The starting design is a 91-residue helical minibinder modelled against the molybdopterin synthase catalytic subunit.

Target: MTAILTVRVQQDDFDTAREIAALHHGRTDIGAVVSFSGICRGNDHGRPLTALTLEHYPGMAEAEIMRHAEEAMARWPLQGLTVIHRYGRITPGENIVLVVTASSHRQAAFEAAEFLMDYLKTNAPFWKREETEDGTSWVEAKRHDDDAAARWKA

Starting binder: SSELKELFKLPPEEEAKKFLENIEGMMVPAHPSKKPEFEKTEKKIVKAFKEFEKVGSKEEKEKYIKELKKEAKHDSFLKNTAVLLRLKLEQ

A model of the two together, with the target as the first chain:
Amino acid sequence: MTAILTVRVQQDDFDTAREIAALHHGRTDIGAVVSFSGICRGNDHGRPLTALTLEHYPGMAEAEIMRHAEEAMARWPLQGLTVIHRYGRITPGENIVLVVTASSHRQAAFEAAEFLMDYLKTNAPFWKREETEDGTSWVEAKRHDDDAAARWKA
Amino acid sequence: SSELKELFKLPPEEEAKKFLENIEGMMVPAHPSKKPEFEKTEKKIVKAFKEFEKVGSKEEKEKYIKELKKEAKHDSFLKNTAVLLRLKLEQ
């Protein structure tokens, strides 16, 4: 059976359970599915967050995420991979990002999912704006996230 | 994406301006006091696009992108510029 790769960058929310089912439904060559959901938190360092806005240049995030998804497909024996990333205004409790990996073996599924999430946390080409009770600010990348992504460069 | 393909056809100064127009339109209306900061960032991005085109070989372009990522460690606009240049090199 042919491996499936899906990358979507979209404003609308999505149904995580449906996306997981769609990746493995009707297939007999998948023994493990790993999913990671990034969800908008209601608090940032003790300050209530009222919204998160992600902006991007059209097509750029999709192309860059696809490039890393293709690298994951080349590095691990995946039968399926889905990455969905939202943009626009997102409120606490809503989905931000989904990574689903499917493989015949659990180690490959886990490692590929972690590889993609380490990348997405540090290098996904979005501009991030947070709204709090005090106002709006742009968010810079954190140093420890860069260190986590670096461990996959070998 | 047709937007990226059209962007990559532009000369460096126009390419940088078009890349930034979406960001300025998003940022300045929410924070008008950020206009001068955004203009400073635009100059950095125009310079990056011009330098990238000046170096000739793929190896030199890859080296430039790596150096730009180091400079951009705490600058999301320069980080995303490095991402865009990587995409341009790989097309």
């Amino acid at each position: 059976m042919t491996a499936i790769l899906t990358v979507r960058v979209q404003q609308d929310d999505f149904d995580t359970a449906r996306e997981i089912a769609a990746l493995h439904h009707g297939r007999t060559d998948i023994g493990a599915v790993v999913s990671f959901s990034g969800i908008c938190r209601g608090n940032d360092h003790g300050r209530p967050l009222t919204a998160l806005t992600l902006e991007h240049y059209p097509g750029m995030a999709e192309a860059e995420i696809m490039r890393h998804a293709e690298e994951a497909m080349a590095r691990w024996p995946l039968q399926g991979l889905t990455v969905i990333h939202r943009y626009g205004r997102i409120t606490p409790g809503e989905n931000i990002v989904l990574v689903v990996t499917a493989s015949s073996h659990r180690q490959a599924a886990f490692e590929a999912a972690e590889f993609l999430m380490d990348y997405l946390k540090t290098n996904a080409p979005f501009w991030k704006r947070e709204e709090t009770e005090d106002g709006t600010s742009w968010v810079e990348a954190k140093r420890h996230d860069d260190d986590a992504a670096a461990r996959w460069k070998a | 994406s047709s937007e990226l393909k059209e962007l990559f056809k532009l000369p460096p100064e126009e390419e940088a301006k078009k890349f930034l127009e979406n960001i300025e339109g998003m940022m300045v209306p929410a924070h008008p006091s950020k206009k001068p900061e955004f203009e400073k960032t635009e100059k950095k991005i125009v310079k990056a696009f011009k330098e990238f085109e000046k170096v000739g070989s793929k190896e030199e372009k890859e080296k430039y992108i790596k150096e730009l990522k180091k400079e951009a460690k705490h600058d999301s606009f320069l980080k995303n510029t490095a991402v865009l240049l990587r995409l341009k090199l790989e097309q």

The binder sits on the target mainly through helices 1, 2 and 5. Leu4 and Leu7 of helix 1 rest on the target loop running from Tyr57 into Met60. Helix 2 touches that loop and the target's strand residues Glu55 and Trp127, while helix 5 stretches from Trp127 and Pro125 to the target helix bearing Met60, Glu64 and Arg67.

Every structure and outcome here comes from computational prediction, and none is a laboratory measurement. Each step edits the binder and is compared with the incumbent, the best design so far.

What does p.Leu84Phe, in helix 5, do to the starting design?

Prediction: Computed binding goes down. Leucine and phenylalanine both lie against the target's Met60, so the ring finds no new partner, and binder Arg86 loses its packing on Arg67. A flat, rigid ring may fit here less well than a branched chain. Leu84 stays.

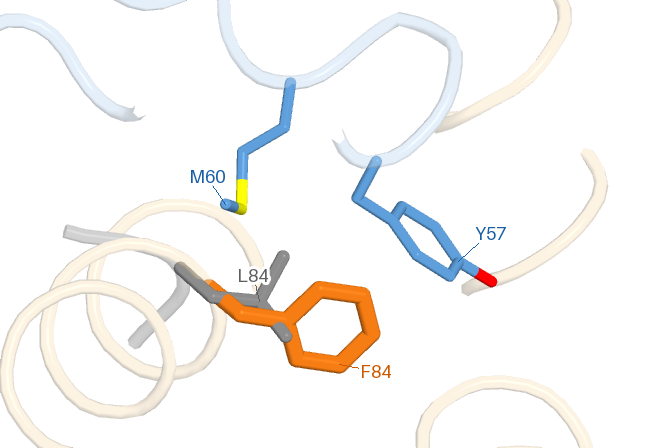
Edit p.Leu84Phe beside target Tyr57 and Met60, with the old side chain gray, the new one orange and target residues blue. Throughout, dashed lines are the polar contacts of just the one model drawn; a bond that most other predictions lack is treated as absent in the text.

How does the charge reversal p.Arg86Glu, also in helix 5, fare?

Prediction: It is tolerated, with computed binding about level. Glutamate replaces a like-charge pairing with the target's Arg67 by a salt bridge, but sits near the target's negative Glu64. Trading one repulsion for another may cancel the benefit. The incumbent keeps Arg86.

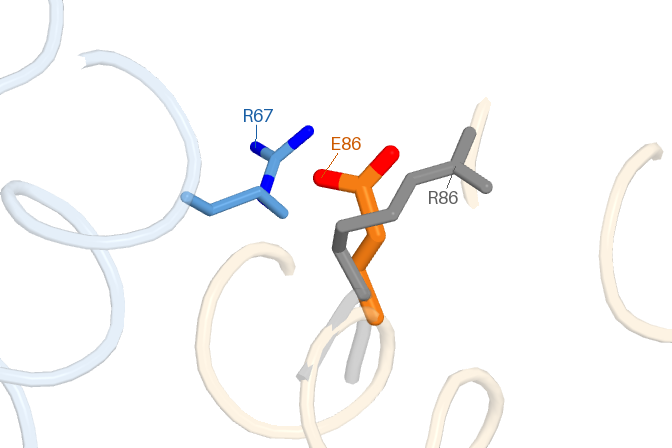
Edit p.Arg86Glu with target Arg67.

What follows from p.Glu3Thr, at the start of helix 1?

Prediction: Computed binding hardly moves. Glutamate touches the target's Pro58, whereas the shorter, uncharged threonine touches Tyr57. Either seems to serve at this edge of the interface, and Glu3 remains.

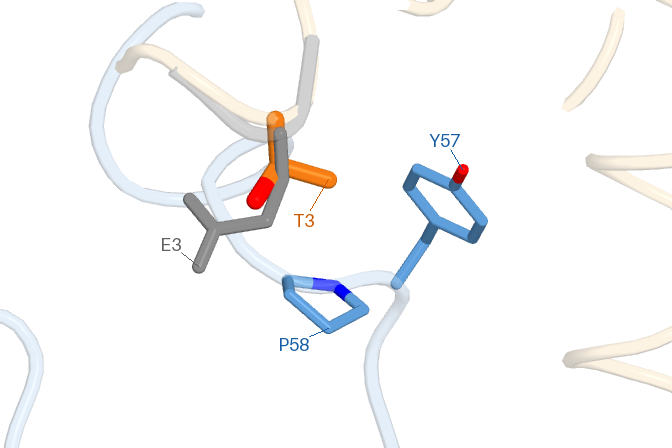
Edit p.Glu3Thr with target Tyr57 and Pro58.

What happens when p.Leu4Phe in helix 1 is paired with p.Asn22Ile in helix 2?

Prediction: The pair is predicted to be tolerated, without a gain. Phe4 keeps leucine's contacts with target Tyr57, Gly59 and Met60 and also reaches Ala63. Ile22 leans on Tyr57, as asparagine does. The added nonpolar surface brings no net benefit, and neither edit is kept.

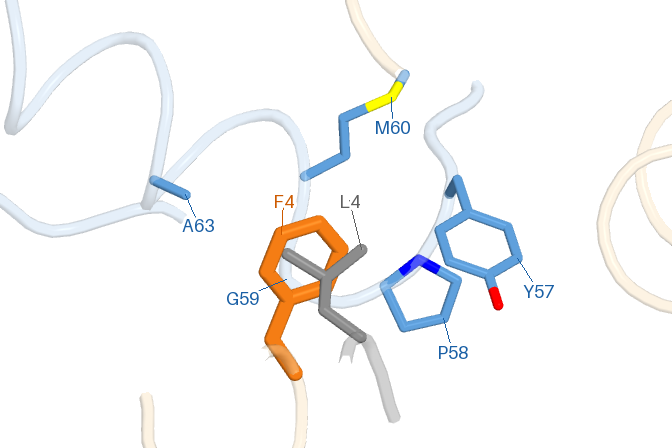
Edit p.Leu4Phe with target Tyr57, Pro58, Gly59, Met60 and Ala63.

How does the design respond to p.Leu4Asp together with p.Phe77Leu, in helix 5?

Prediction: Computed binding goes down sharply, and the binder can no longer be placed with confidence. In the incumbent, Leu4 covers target Tyr57, Gly59 and Met60, and Phe77 meets Trp127. A charge on a nonpolar patch and the loss of an aromatic partner could each be costly, but the step cannot separate them. Both are dropped.

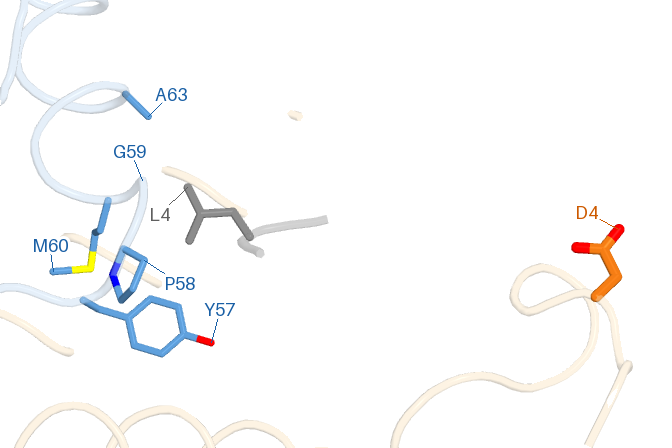
Edit p.Leu4Asp, laid onto the earlier design's pose, with target Tyr57, Gly59 and Met60.

What comes of p.Ile23Val in helix 2 combined with p.Asn80Trp in helix 5?

Prediction: The combination is tolerated, leaving computed binding much the same. Val23 still touches the target's Trp127, and the broad ring of Trp80 adds His56 and Tyr57 to asparagine's partners Met60, Pro125 and Trp127. The binder shifts, however, losing the contact of its Met26 with Glu55 and the hydrogen bond from its Lys79 to the Thr122 backbone. Gains and losses may offset each other, and the incumbent stands.

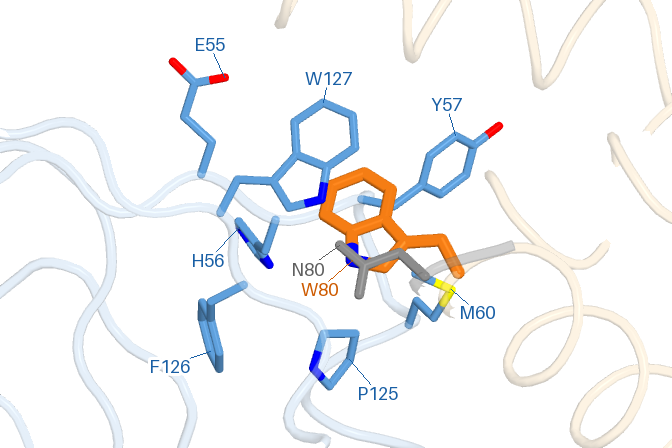
Edit p.Asn80Trp with target His56, Tyr57, Met60, Pro125 and Trp127.

What is the effect of p.Asn22Pro, within helix 2?

Prediction: Computed binding goes up. Both residues rest on the target's Tyr57, so the contacts do not explain the gain. Proline often bends a helix and might alter how this one meets the target, but that is conjecture. Pro22 enters the incumbent.

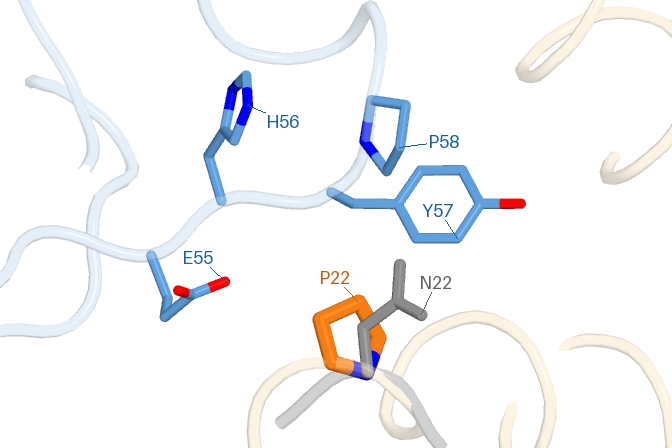
Edit p.Asn22Pro, with the old binder laid onto the new pose, near target Glu55, His56, Tyr57 and Pro58.

How does p.Leu7Phe, in helix 1, turn out?

Prediction: It is predicted to be severely damaging. Phenylalanine touches the target's Tyr57 just as leucine does, but binder Pro22 loses its own contact with that tyrosine. The larger ring plausibly crowds a residue that several binder side chains share. Leu7 is retained.

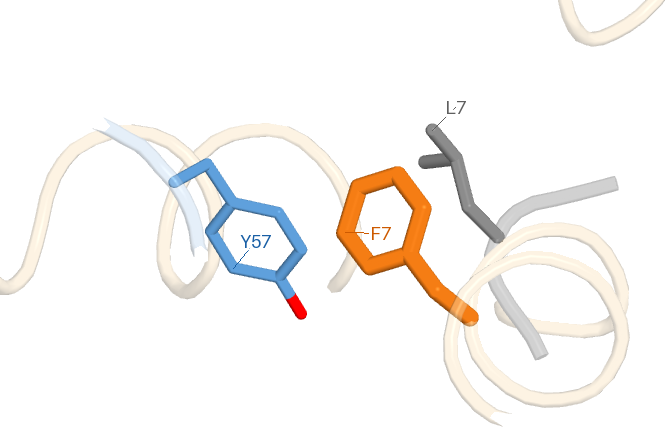
Edit p.Leu7Phe with target Tyr57.

What does p.Pro22Lys do in helix 2?

Prediction: Computed binding is essentially unchanged. Lysine keeps the contact with target Tyr57 and adds a salt bridge to Glu55, while binder Met26 loses Arg129 and Val83 loses Met60. Since a flexible, charged residue does about as well, proline's rigidity is apparently not essential. Pro22 stays.

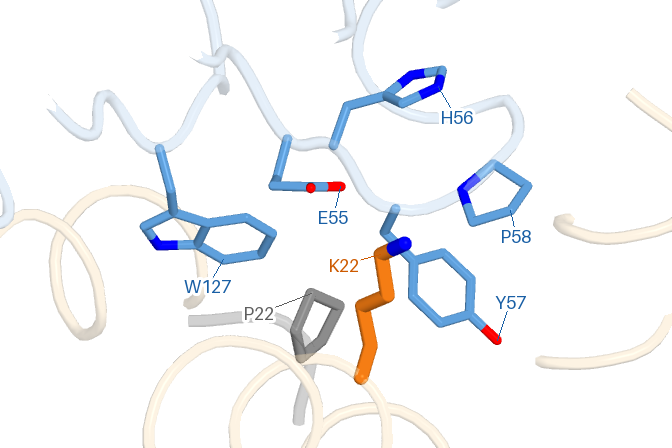
Edit p.Pro22Lys with target Glu55, His56, Tyr57 and Trp127.

What about p.Ala30Gly, further along helix 2?

Prediction: This edit is tolerated, with no clear change. Alanine's methyl group touches the target's Val139, and glycine has no lasting contact, which suggests that the touch contributes little. The incumbent keeps Ala30.

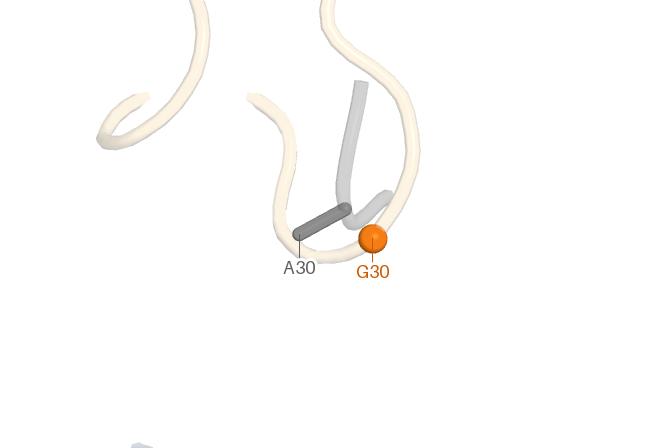
Edit p.Ala30Gly, with the old binder laid onto the new pose and no target residue near enough to draw.

Where does p.Met27Ile, also in helix 2, leave the design?

Prediction: The edit is predicted to be advantageous. Methionine only grazes the target's Val139, and isoleucine makes no consistent target contact, so direct contacts offer no explanation. An effect on the binder's own packing is possible. Ile27 is carried forward.

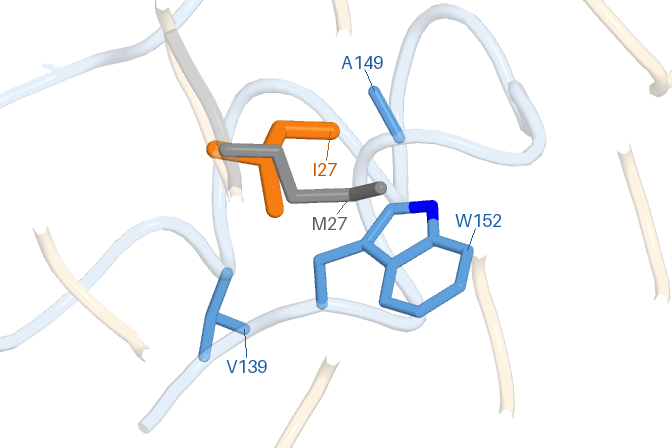
Edit p.Met27Ile with target Val139, Ala149 and Trp152.

What results from p.Ile23Ala in helix 2 plus p.His31Asp in the following loop?

Prediction: Computed binding goes up. Ala23 still touches the target's Trp127, and neither residue at position 31 holds a target contact. Binder Pro22 exchanges Glu55 for His56, and Met26 gains Lys128. The smaller alanine may let helix 2 settle closer, although neither edit can be credited alone. Both join the incumbent.

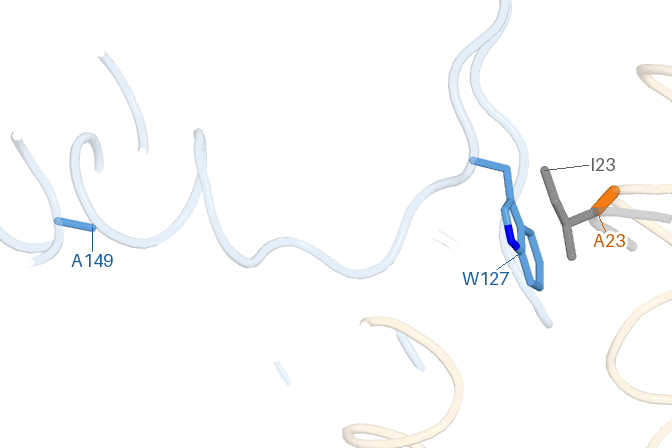
Edit p.Ile23Ala with target Trp127 and Ala149.

How do p.Leu4Tyr in helix 1 and p.Lys18Arg in helix 2 fare together?

Prediction: The pair is predicted to be damaging. Tyr4 adds target Ala63 to leucine's contacts, as Phe4 does, and Arg18 merely brushes Tyr57, like the lysine it replaces. Binder Met26 loses Lys128. Tyrosine's hydroxyl may suit this nonpolar patch poorly, but the arginine could also be responsible. Neither is kept.

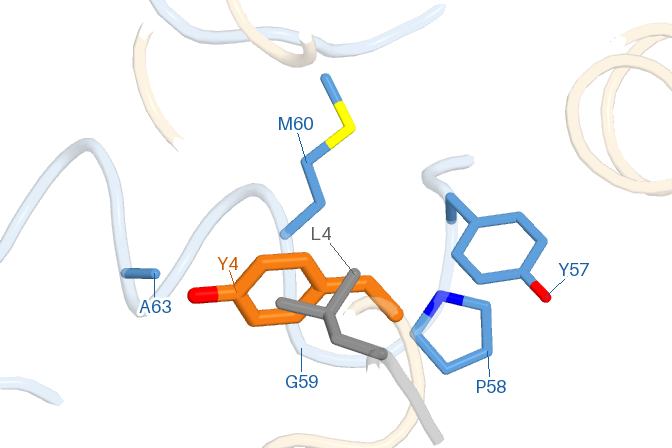
Edit p.Leu4Tyr with target Tyr57, Pro58, Gly59, Met60 and Ala63.

What happens with p.Met26Gln, in helix 2?

Prediction: Computed binding goes down steeply. Methionine spreads across the target's strand residues Thr53, Glu55, Trp127, Lys128 and Arg129, whereas glutamine holds none of them steadily. The binder shifts, and its Pro22 and Ala23 lose their target contacts too. The two side chains are similar in length, so the polar amide is the likely cause, suggesting that nonpolar packing here anchors helix 2. Met26 remains.

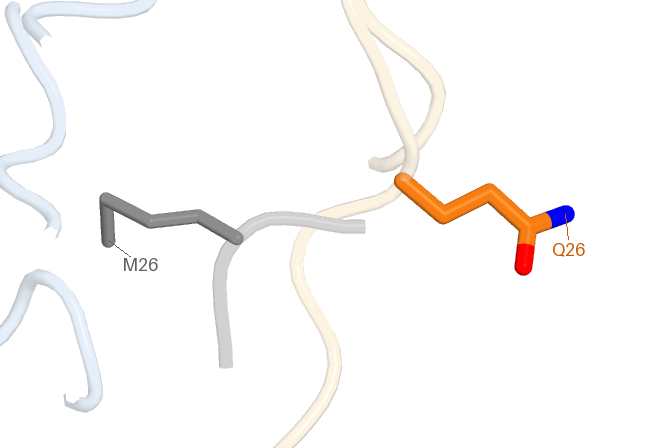
Edit p.Met26Gln, with the old binder laid onto the new pose and no target residue within drawing range.

What is the outcome of p.Val83Phe, in helix 5?

Prediction: Damaging, with computed binding below the incumbent's. Valine fits among target Met60, Glu64 and Pro125. Phenylalanine keeps the latter two but trades Met60 for the polar Asn123, perhaps because the ring is too big for valine's niche. Val83 stays.

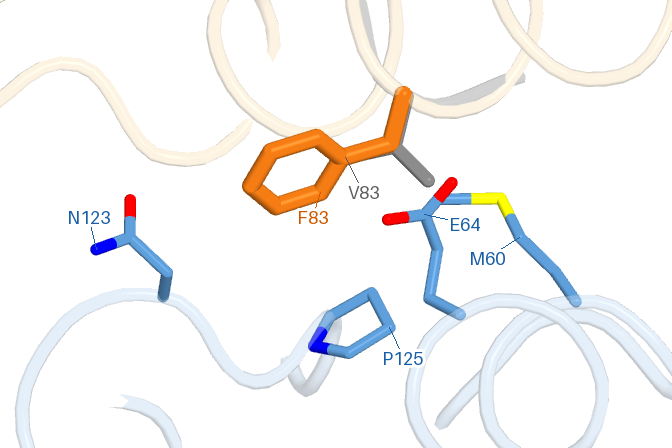
Edit p.Val83Phe with target Met60, Glu64, Asn123 and Pro125.

How does the design take p.Met26Trp, in helix 2?

Prediction: Computed binding goes down. Tryptophan preserves methionine's contacts with target Thr53, Glu55, Trp127 and Arg129 but misses Lys128. The loss is smaller than with glutamine, consistent with a site that wants nonpolar surface and is better matched by a slender, flexible chain. The incumbent keeps Met26.

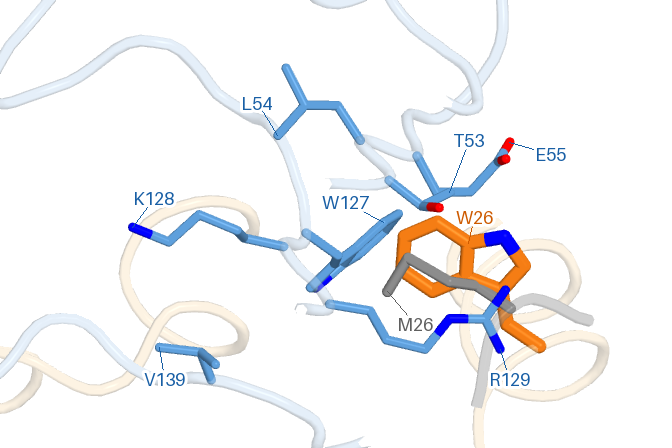
Edit p.Met26Trp with target Thr53, Glu55, Trp127, Lys128 and Arg129.

The best design overall carries p.Asn22Pro, p.Ile23Ala, p.Met27Ile and p.His31Asp. Its computed binding is far above that of the start, and its interface is predicted with confidence.

Final binder: SSELKELFKLPPEEEAKKFLEPAEGMIVPADPSKKPEFEKTEKKIVKAFKEFEKVGSKEEKEKYIKELKKEAKHDSFLKNTAVLLRLKLEQ

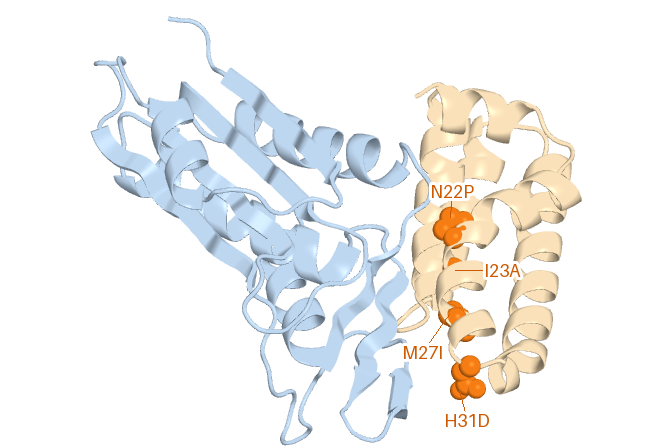
The final complex, with the target pale blue, the binder pale orange and side chains that differ from the start as orange spheres.

Against this target, the predictions favor well-fitted nonpolar side chains around Tyr57, Met60 and Trp127. On the binder, Leu4, Leu7 and Phe19 cover the Tyr57 region, while Val83, Leu84 and Leu87 gather on Met60. Phe19, Ala23 and Phe77 meet Trp127, and flexible Met26 spans the surrounding strands. Lys79 and Asn80 add hydrogen bonds to the target backbone at Thr122 and Phe126. Phe19, Lys79 and Leu87 are never varied, so their roles rest on modelled contacts alone.

Along helix 2, the predictions favor proline or lysine at 22, isoleucine at 27, and alanine at 23 paired with aspartate at 31. Positions 3, 30 and 86 accept the alternatives tried, and new salt bridges bring no net computed gain. The predictions argue against phenylalanine at 7, 83 or 84, against glutamine or tryptophan at 26 and, less certainly because those edits come in pairs, against a polar group at 4 or the loss of the ring at 77.